# Design review: a nanobody against a PepSY domain-containing protein

The site on this PepSY domain-containing protein, from an unclassified Chloroflexota bacterium, posed a problem of mixed chemistry. Aliphatic and aromatic side chains from helices and strands lay among acidic and basic ones, beside a strand whose backbone was open to hydrogen bonding. A binder had to cover the nonpolar surface while leaving the polar groups with partners or access to water.

Target sequence: MNRDEAIACLHQYLDDLEAVGYTALTRRVGEDQAFEMRSEIGMVYQLEVSILWDGKPGGAIRIIGSIDDGGLSAFLPLTDSRLVEPC

Starting nanobody (VHH) sequence: EVQLLESGGGLVQPGGSLRLSCAASGRTSSINAMGWFRQAPGKGREFVATIRWSSGITYYGDSVKGRFTISRDNSKNTAYLQMNSLRAEDTAVYYCAAITGEPRFPLWDEYYDYWGQGTQVTVSS

Folding the sequences together gives this model.
Amino acid sequence: MNRDEAIACLHQYLDDLEAVGYTALTRRVGEDQAFEMRSEIGMVYQLEVSILWDGKPGGAIRIIGSIDDGGLSAFLPLTDSRLVEPC
Amino acid sequence: EVQLLESGGGLVQPGGSLRLSCAASGRTSSINAMGWFRQAPGKGREFVATIRWSSGITYYGDSVKGRFTISRDNSKNTAYLQMNSLRAEDTAVYYCAAITGEPRFPLWDEYYDYWGQGTQVTVSS
């Protein structure tokens, strides 16, 4: 897997989600979404994102993302997370 | 303002193909992304595919990846969704949608500013 491109894609996606803001994210807690992204040059990535309470409902929200290219990395995807505190 | 005109829906047998089109008019220079969502009877709206207008980066929902391809023709301000290997589960009203202005999260329908009227796709033997 092209690790540098994959990390950049994952980080951009998590940043975009974090920027959505706490109130909008509360409406999506419990959602898992899987999707495919294809870069301009044709690299294909599989992304999964989960939005969870980081503890009790009404507290902080944790966004967990993973990315892989469908090969061996699908068993050990790159992962990262964001923590979104209540306003 | 942006107006989206959809075409290409219809009735097709399982395993068949259809091509949807979405032509944008109005302030088309503000378009950041264009894509499709779909809604089957009794279900919520589901993300299908989106293309970022400047970069050409594409996103596909897990249920359609490998079967659907989104593309664009910038000179016509038109996006296309090529739907191959269609299944009964693909039966839905397909809605073209656009994100304008600032880049926003493309997989959630609440960030699409403009919507077409929808076109019916029916996959039935």

All structures and outcomes here were computed, and none rested on a binding measurement. Residues are numbered sequentially along each chain, not by an antibody convention. In each round a script edited the parent, meaning the best design up to that point.

In the starting model, the binder's Thr58 in CDR2 and Tyr60 in the framework paired backbone to backbone with target Arg38 and Glu36, respectively. Binder Ile57 lay against target Met37 and Ser39, and binder Tyr59 against Phe35 and Met37. From CDR3, Phe105, Leu107, Trp108 and Tyr111 covered a largely nonpolar stretch of the target's helices and strands, while Asp109 and Glu110 formed salt bridges with target arginines.

1. For Tyr59His + Asp109Ser, predicted binding to the target was lower. In the parent, the binder's Tyr59 had rested on target Phe35 and Met37, and its Asp109 had paired with target Arg28. The variant could not be placed reliably, so its contacts were unknown. A smaller, more polar ring in CDR2 or the loss of a charge in CDR3 could each have been costly, and the round did not separate them. The starting design remained the parent.

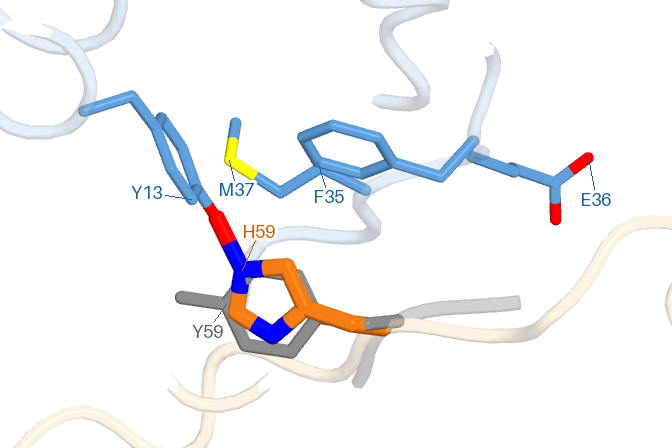
Tyr59His beside target Tyr13, Phe35, Glu36 and Met37, with the old side chain in gray, the new one in orange and target residues in blue. In every panel, a dashed line is a polar contact in that particular model; a bond that most other predictions lack is treated as absent in the text.

2. Ser55Gly + Phe105Thr — predicted call: far worse. Binder Ser55 in CDR2 had only grazed target Glu40, whereas Phe105 in CDR3 had lain against the target's helical Tyr13 and Leu17. No dependable bound arrangement emerged. A short, polar threonine would be a poor substitute for a phenyl ring on that surface, although glycine might also have loosened CDR2. Neither edit was kept.

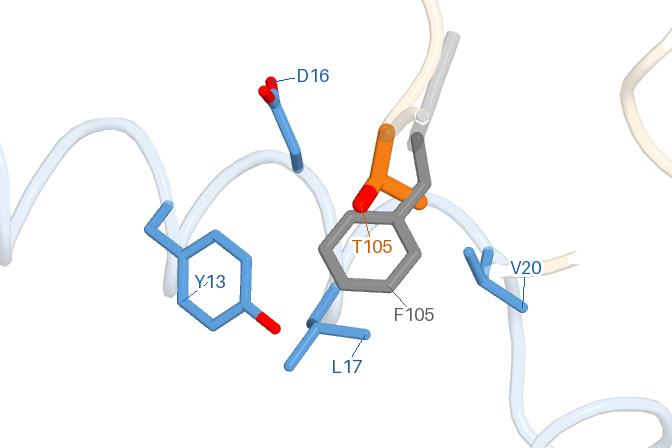
Phe105Thr, with the variant laid onto the parent's pose, near target Tyr13, Asp16, Leu17 and Val20.

3. Tyr59Ser + Leu107Val in the binder, compared with the parent, produced tighter predicted binding. Ser59 gave up the ring's contacts with target Phe35 and Met37 and instead formed a hydrogen bond to target Tyr13. Val107 kept the leucine's contact with target Phe35 but no longer reached Gln33. Elsewhere, binder Ser55 settled against target Glu40, and binder Phe105 against Phe35. Less bulk may have let the loops seat differently, but this round alone could credit neither edit. Both passed into the new parent.

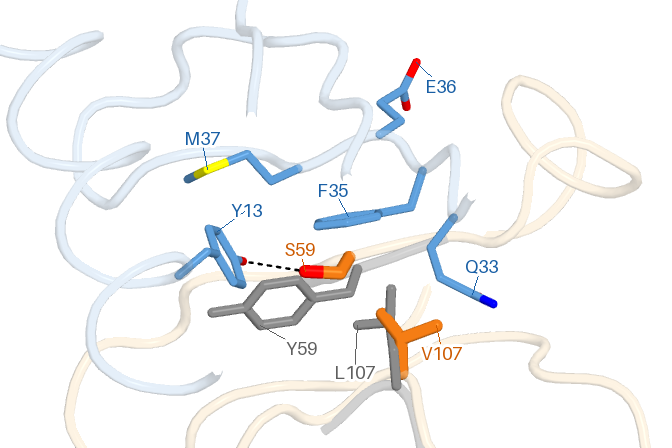
Tyr59Ser + Leu107Val among target Tyr13, Gln33, Phe35, Glu36 and Met37.

4. Once Trp108Phe was made, the modelled interaction with the target was undermined. In this parent, the CDR3 tryptophan had spanned target Leu17, Leu25 and Arg28. Phenylalanine retained Leu17 and Arg28 and picked up Gln33 and Ile51, but lost Leu25. The larger indole probably filled this space between helices and strands more completely than a single ring could. Trp108 stayed.

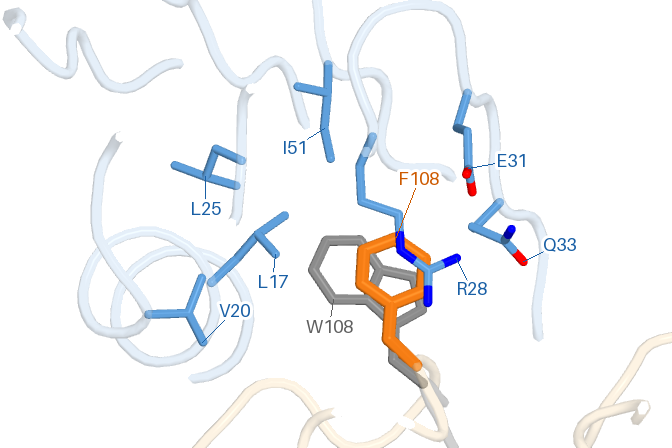
Trp108Phe with target Leu17, Leu25, Arg28, Gln33 and Ile51.

5. For Ser59Lys, computed binding was much lower. The binder's serine had been hydrogen-bonded to target Tyr13, and the lysine variant had no trustworthy placement. A long, charged side chain would plausibly struggle both to replace that short-range bond and to stay solvated beside target Phe35 and Met37. The edit was dropped.

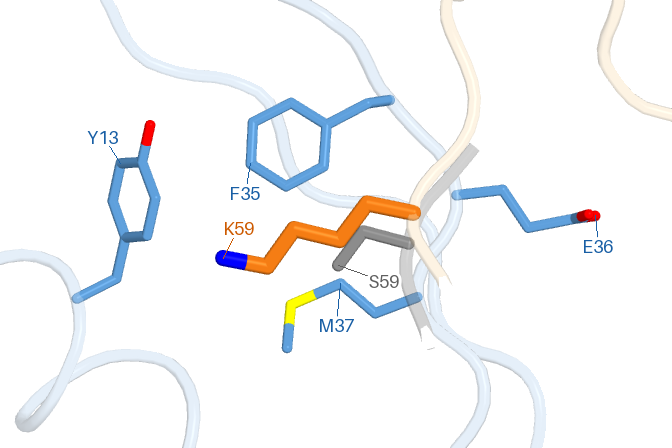
Ser59Lys near target Tyr13, Phe35, Glu36 and Met37.

6. Thr58Arg — predicted call: worse. The new CDR2 arginine preserved the backbone pairing with target Arg38, added packing against that residue and formed a hydrogen bond to the backbone of target Ser39. Binder Phe105 also gained contact with target Asp16. However, binder Ser55 came away from target Glu40, and binder Ile57 from both Ser39 and Glu40. The local gains seemed to come at the expense of the neighbouring loop residues, and placing one arginine against another may have added repulsion. The parent kept Thr58.

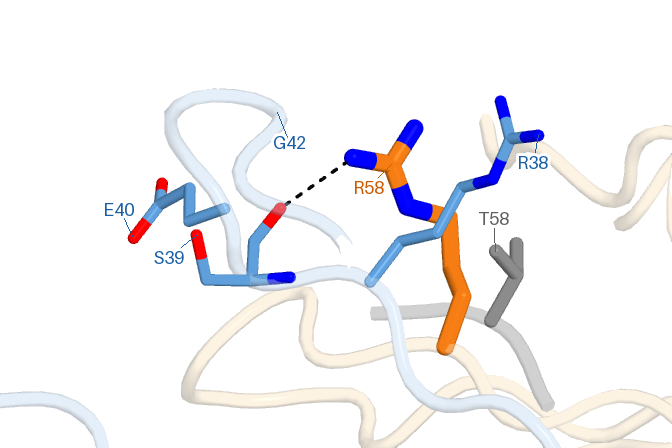
Thr58Arg alongside target Arg38, Ser39, Glu40 and Gly42.

7. Asp109Tyr in the binder, set against the parent, produced much looser predicted binding. The CDR3 aspartate was only marginally in contact with target Arg28 in this parent. Tyrosine found no consistent partner, and binder Ser55 lost its contact with target Glu40. These small contact changes did not account for the size of the drop. One possibility was that the carboxylate had attracted Arg28 even without a close salt bridge, since charges act beyond touching distance. Asp109 was retained.

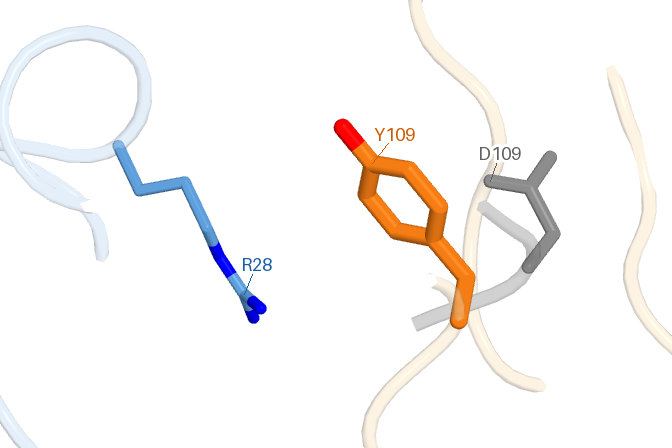
Asp109Tyr and target Arg28.

8. Once Val107Leu was made, the predicted interaction was strengthened. The restored CDR3 leucine kept the contact with target Phe35 and regained Gln33, presumably through its longer reach. This variant became the parent, and it differed from the starting design only by Tyr59Ser. That isolated the serine as the helpful edit of round 3, where it had outweighed a cost from the valine.

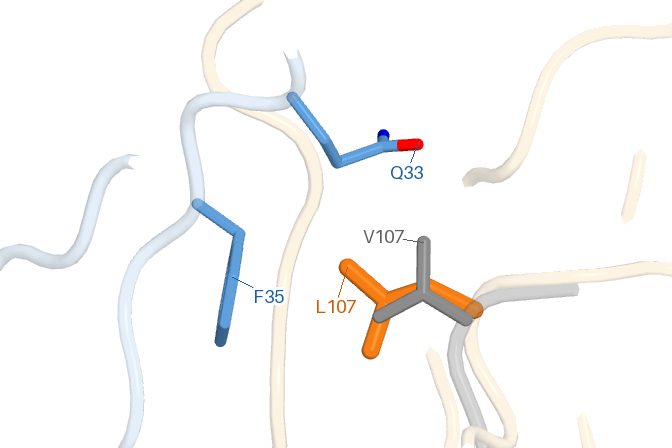
Val107Leu beside target Gln33 and Phe35.

9. For Leu107Tyr, modelled binding was much lower. Binder Leu107 had fitted against target Gln33 and Phe35, whereas the tyrosine variant yielded no reliable complex. A rigid ring tipped with a hydroxyl may have been too large for the space that leucine occupied, though there were no contacts to confirm this. The parent was unchanged.

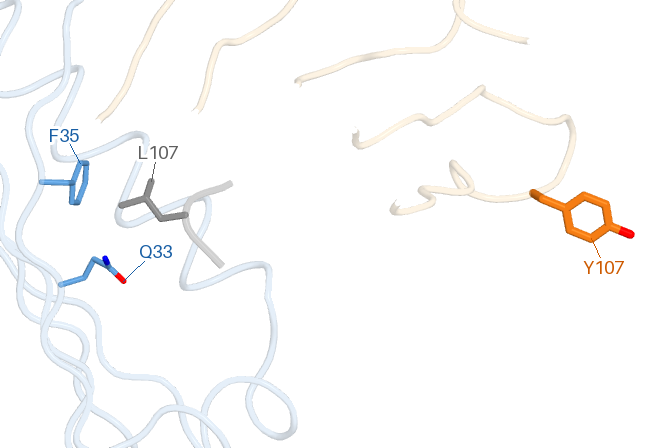
Leu107Tyr, with the variant superposed on the parent's pose, next to target Gln33 and Phe35.

10. Trp108Glu — predicted call: far worse. The binder's indole had covered target Leu17, Val20, Leu25 and Arg28, and with glutamate the position of the nanobody became uncertain. Although Arg28 offered a possible charge partner, the rest of this patch was aliphatic. The likely penalty was the loss of a broad nonpolar surface together with the cost of stripping water from a carboxylate. The edit was discarded.

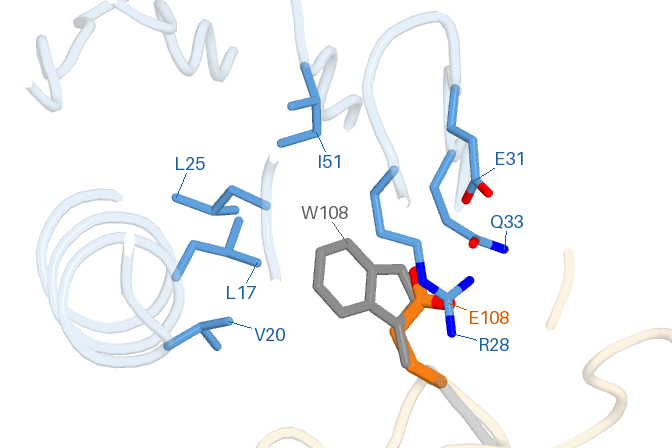
Trp108Glu, with the variant laid onto the parent's pose, among target Leu17, Val20, Leu25, Arg28 and Ile51.

11. Ile57Tyr + Trp108Tyr, compared with the parent, produced looser computed binding. In CDR2, Tyr57 kept the isoleucine's contacts with target Ser39 and Glu40 and added Met37. In CDR3, Tyr108 held target Leu17, Val20 and Arg28 but fell short of Leu25. Phenylalanine had lost the same contact in round 4, which suggested that the indole's reach mattered, but a cost from Tyr57 could not be excluded. Neither edit went forward.

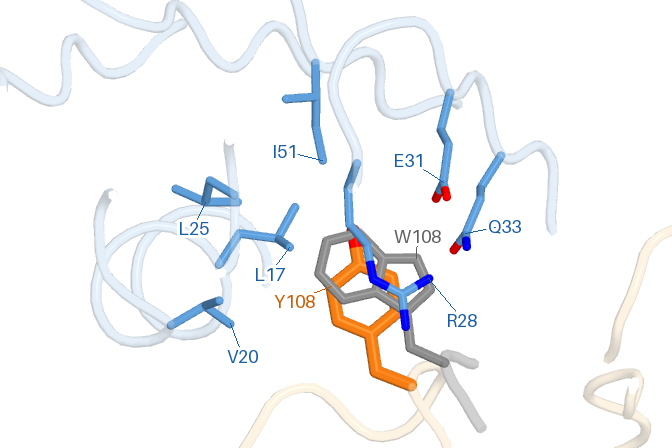
Trp108Tyr with target Leu17, Val20, Leu25, Arg28 and Ile51.

12. Once Tyr111Asp was made, the predicted interaction was weakened. The CDR3 tyrosine had leaned on target Val20, which aspartate only brushed. The reduced contact need not have been the cause. Aspartate also put a charge beside a nonpolar side chain and directly after the binder's acidic Asp109 and Glu110, which may have been unfavourable for the interface or the loop. The edit was not adopted.

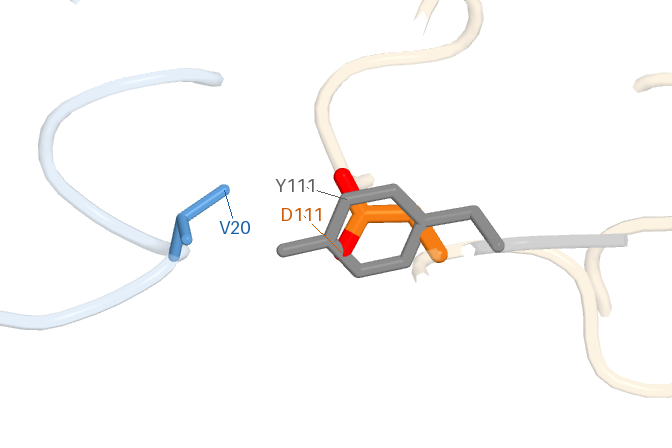
Tyr111Asp and target Val20.

13. For Arg104Asp, predicted binding was much lower. The CDR3 arginine had made only glancing contact with target Asp16, and its replacement had no persistent partner. The interface also shifted: binder Phe105 gained target Val20, binder Leu107 gained Tyr13, and binder Glu110 formed a salt bridge with Arg27, while the hydrogen bond from binder Ser59 to target Tyr13 disappeared. Reversing a charge near Asp16 plausibly turned attraction into repulsion and disturbed the fit. Arg104 remained.

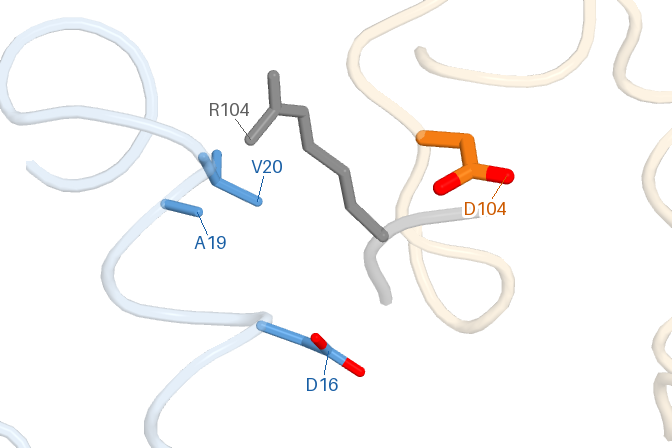
Arg104Asp near target Asp16, Ala19 and Val20.

14. Glu110Thr — predicted call: far worse. The binder's Glu110 had formed a salt bridge from CDR3 to target Arg28, and the variant could not be positioned with confidence. Threonine had neither the charge nor the length to reproduce that pairing. Together with round 7, this suggested that the surface around Arg28 favoured an acid at both binder positions. The parent kept its glutamate.

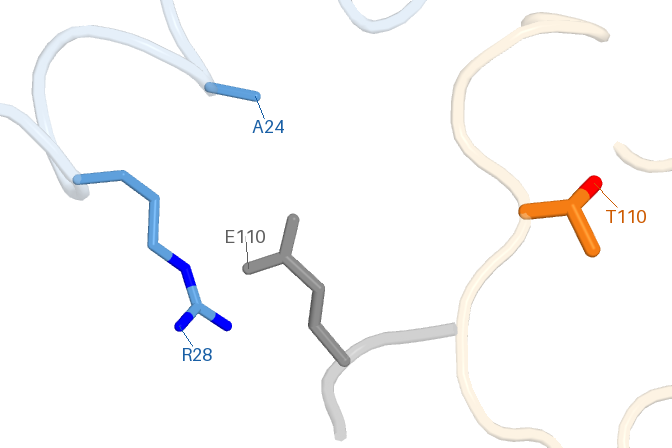
Glu110Thr, with the variant superposed on the parent's pose, beside target Ala24 and Arg28.

15. Ser54Arg + Ser59Tyr in the binder, relative to the parent, produced much looser modelled binding. Position 54 in CDR2 made no lasting contact with the target as either serine or arginine. Tyr59 returned to target Phe35 and Met37 at the price of the hydrogen bond to Tyr13, and binder Glu110 gained a salt bridge with target Arg27. The variant amounted to the starting design plus Arg54, so undoing the helpful serine probably explained some of the loss, with the arginine's share unresolved. Both edits were dropped.

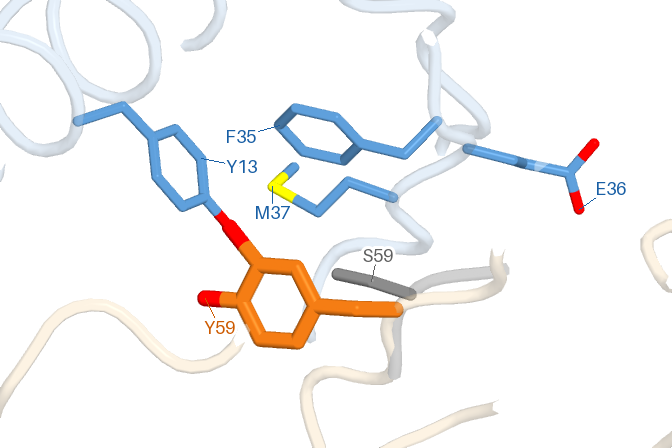
Ser59Tyr among target Tyr13, Phe35, Glu36 and Met37.

16. Once Leu107Phe was made, the computed interaction was severely undermined. The ring kept target Phe35 and reached Tyr13 and Leu47, but left Gln33. The binder's own Phe47 gained contact with target Phe35, while its Ile57 lost target Ser39 and Glu40. Accommodating the ring in CDR3 may therefore have displaced CDR2, a reading consistent with the poor result for tyrosine at this position. Leu107 stayed.

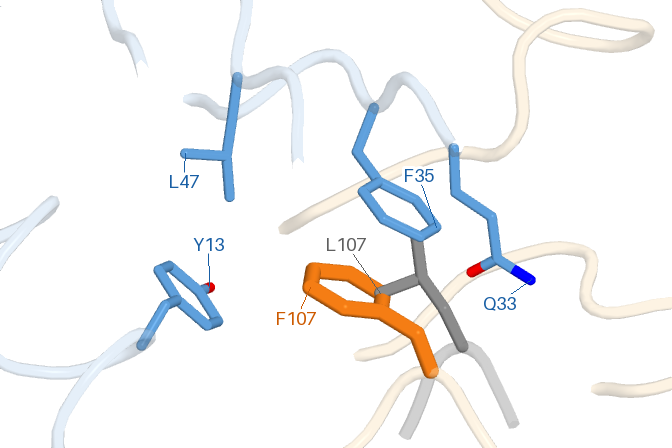
Leu107Phe with target Tyr13, Gln33, Phe35 and Leu47.

17. For Ser55Val + Ile57Tyr, predicted binding was lower. Binder Val55 only skimmed target Glu40, as serine had in this parent. Binder Tyr57 kept target Ser39, lost Glu40 and reached Cys9 and Met37, while binder Arg52 gained contact with target Gln12. As in round 11, new contacts from Tyr57 came with no overall benefit, but each time a second edit prevented assigning the loss. The parent was retained.

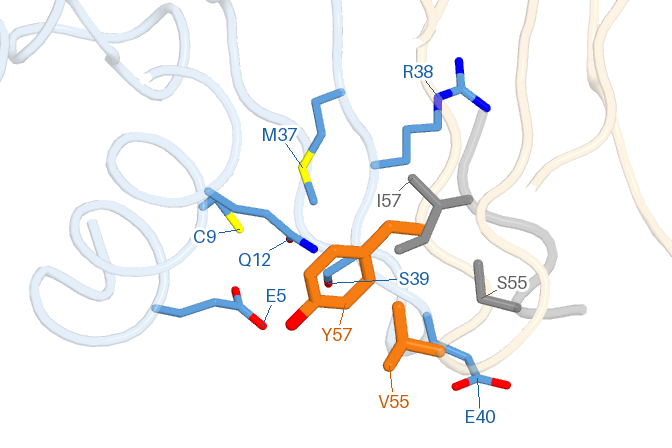
Ser55Val + Ile57Tyr near target Cys9, Gln12, Met37, Ser39 and Glu40.

18. Tyr111Leu — predicted call: far better. The binder's tyrosine had rested on target Val20, and leucine made only faint contact with it, so the contacts did not explain the gain. Aspartate had been similarly detached in round 12 and had fared worse, which pointed to the character of the side chain. A smaller, uncharged aliphatic residue may have better supported the conformation of CDR3. The edit was kept.

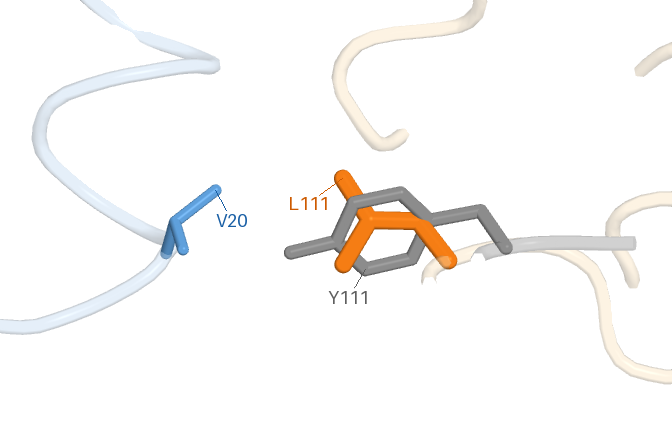
Tyr111Leu and target Val20.

The best design overall was that of round 18, which carried Tyr59Ser + Tyr111Leu and was predicted to bind far better than the starting nanobody.

Final sequence: EVQLLESGGGLVQPGGSLRLSCAASGRTSSINAMGWFRQAPGKGREFVATIRWSSGITSYGDSVKGRFTISRDNSKNTAYLQMNSLRAEDTAVYYCAAITGEPRFPLWDELYDYWGQGTQVTVSS

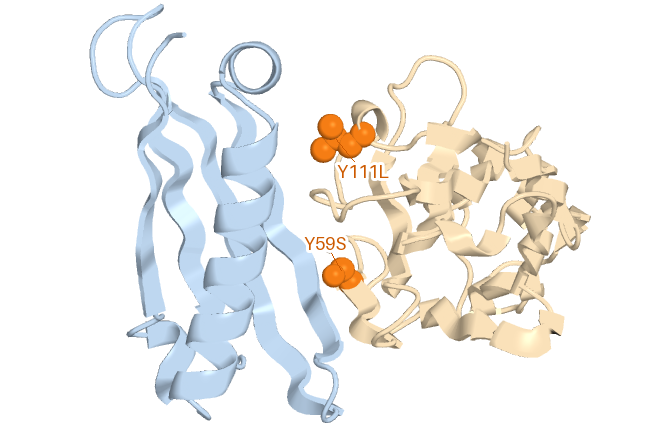
The whole final complex, with the target in pale blue, the binder in pale orange and the side chains changed by Tyr59Ser + Tyr111Leu as orange spheres.

The final interface was modelled with confidence, and the predictions favoured a closely sized nonpolar core in CDR3. Binder Trp108 covered target Leu17, Val20, Leu25, Arg28 and Ile51 and formed a hydrogen bond to Gln33, and every variant that replaced it fared worse. Binder position 107 favoured leucine against target Gln33 and Phe35, with valine apparently too short and aromatic rings too bulky. Binder Phe105 lay on target Tyr13, Asp16 and Leu17, although its only replacement came in a paired edit. Around this core, the predictions favoured complementary charges, with binder Asp109 and Glu110 facing target Arg28, and binder Arg104 kept near target Asp16. Leucine was preferred to tyrosine or aspartate at binder position 111.

On the CDR2 side, the predictions favoured a small hydrogen-bonding serine at binder position 59, facing target Tyr13. They also favoured keeping binder Thr58, paired with the backbone of target Arg38, and gave no reason to replace Ile57. Binder Arg52, which formed a salt bridge with target Asp16, and the framework contacts from Tyr60, Asp62 and Lys65 were never edited, so their importance remained untested. The changes to avoid, on these predictions, were charged residues at binder positions 59, 108 and 111, rings at 107, an acid at 104, removal of the acids at 109 or 110, and added bulk that gained local contacts while drawing CDR2 away from target Ser39 and Glu40.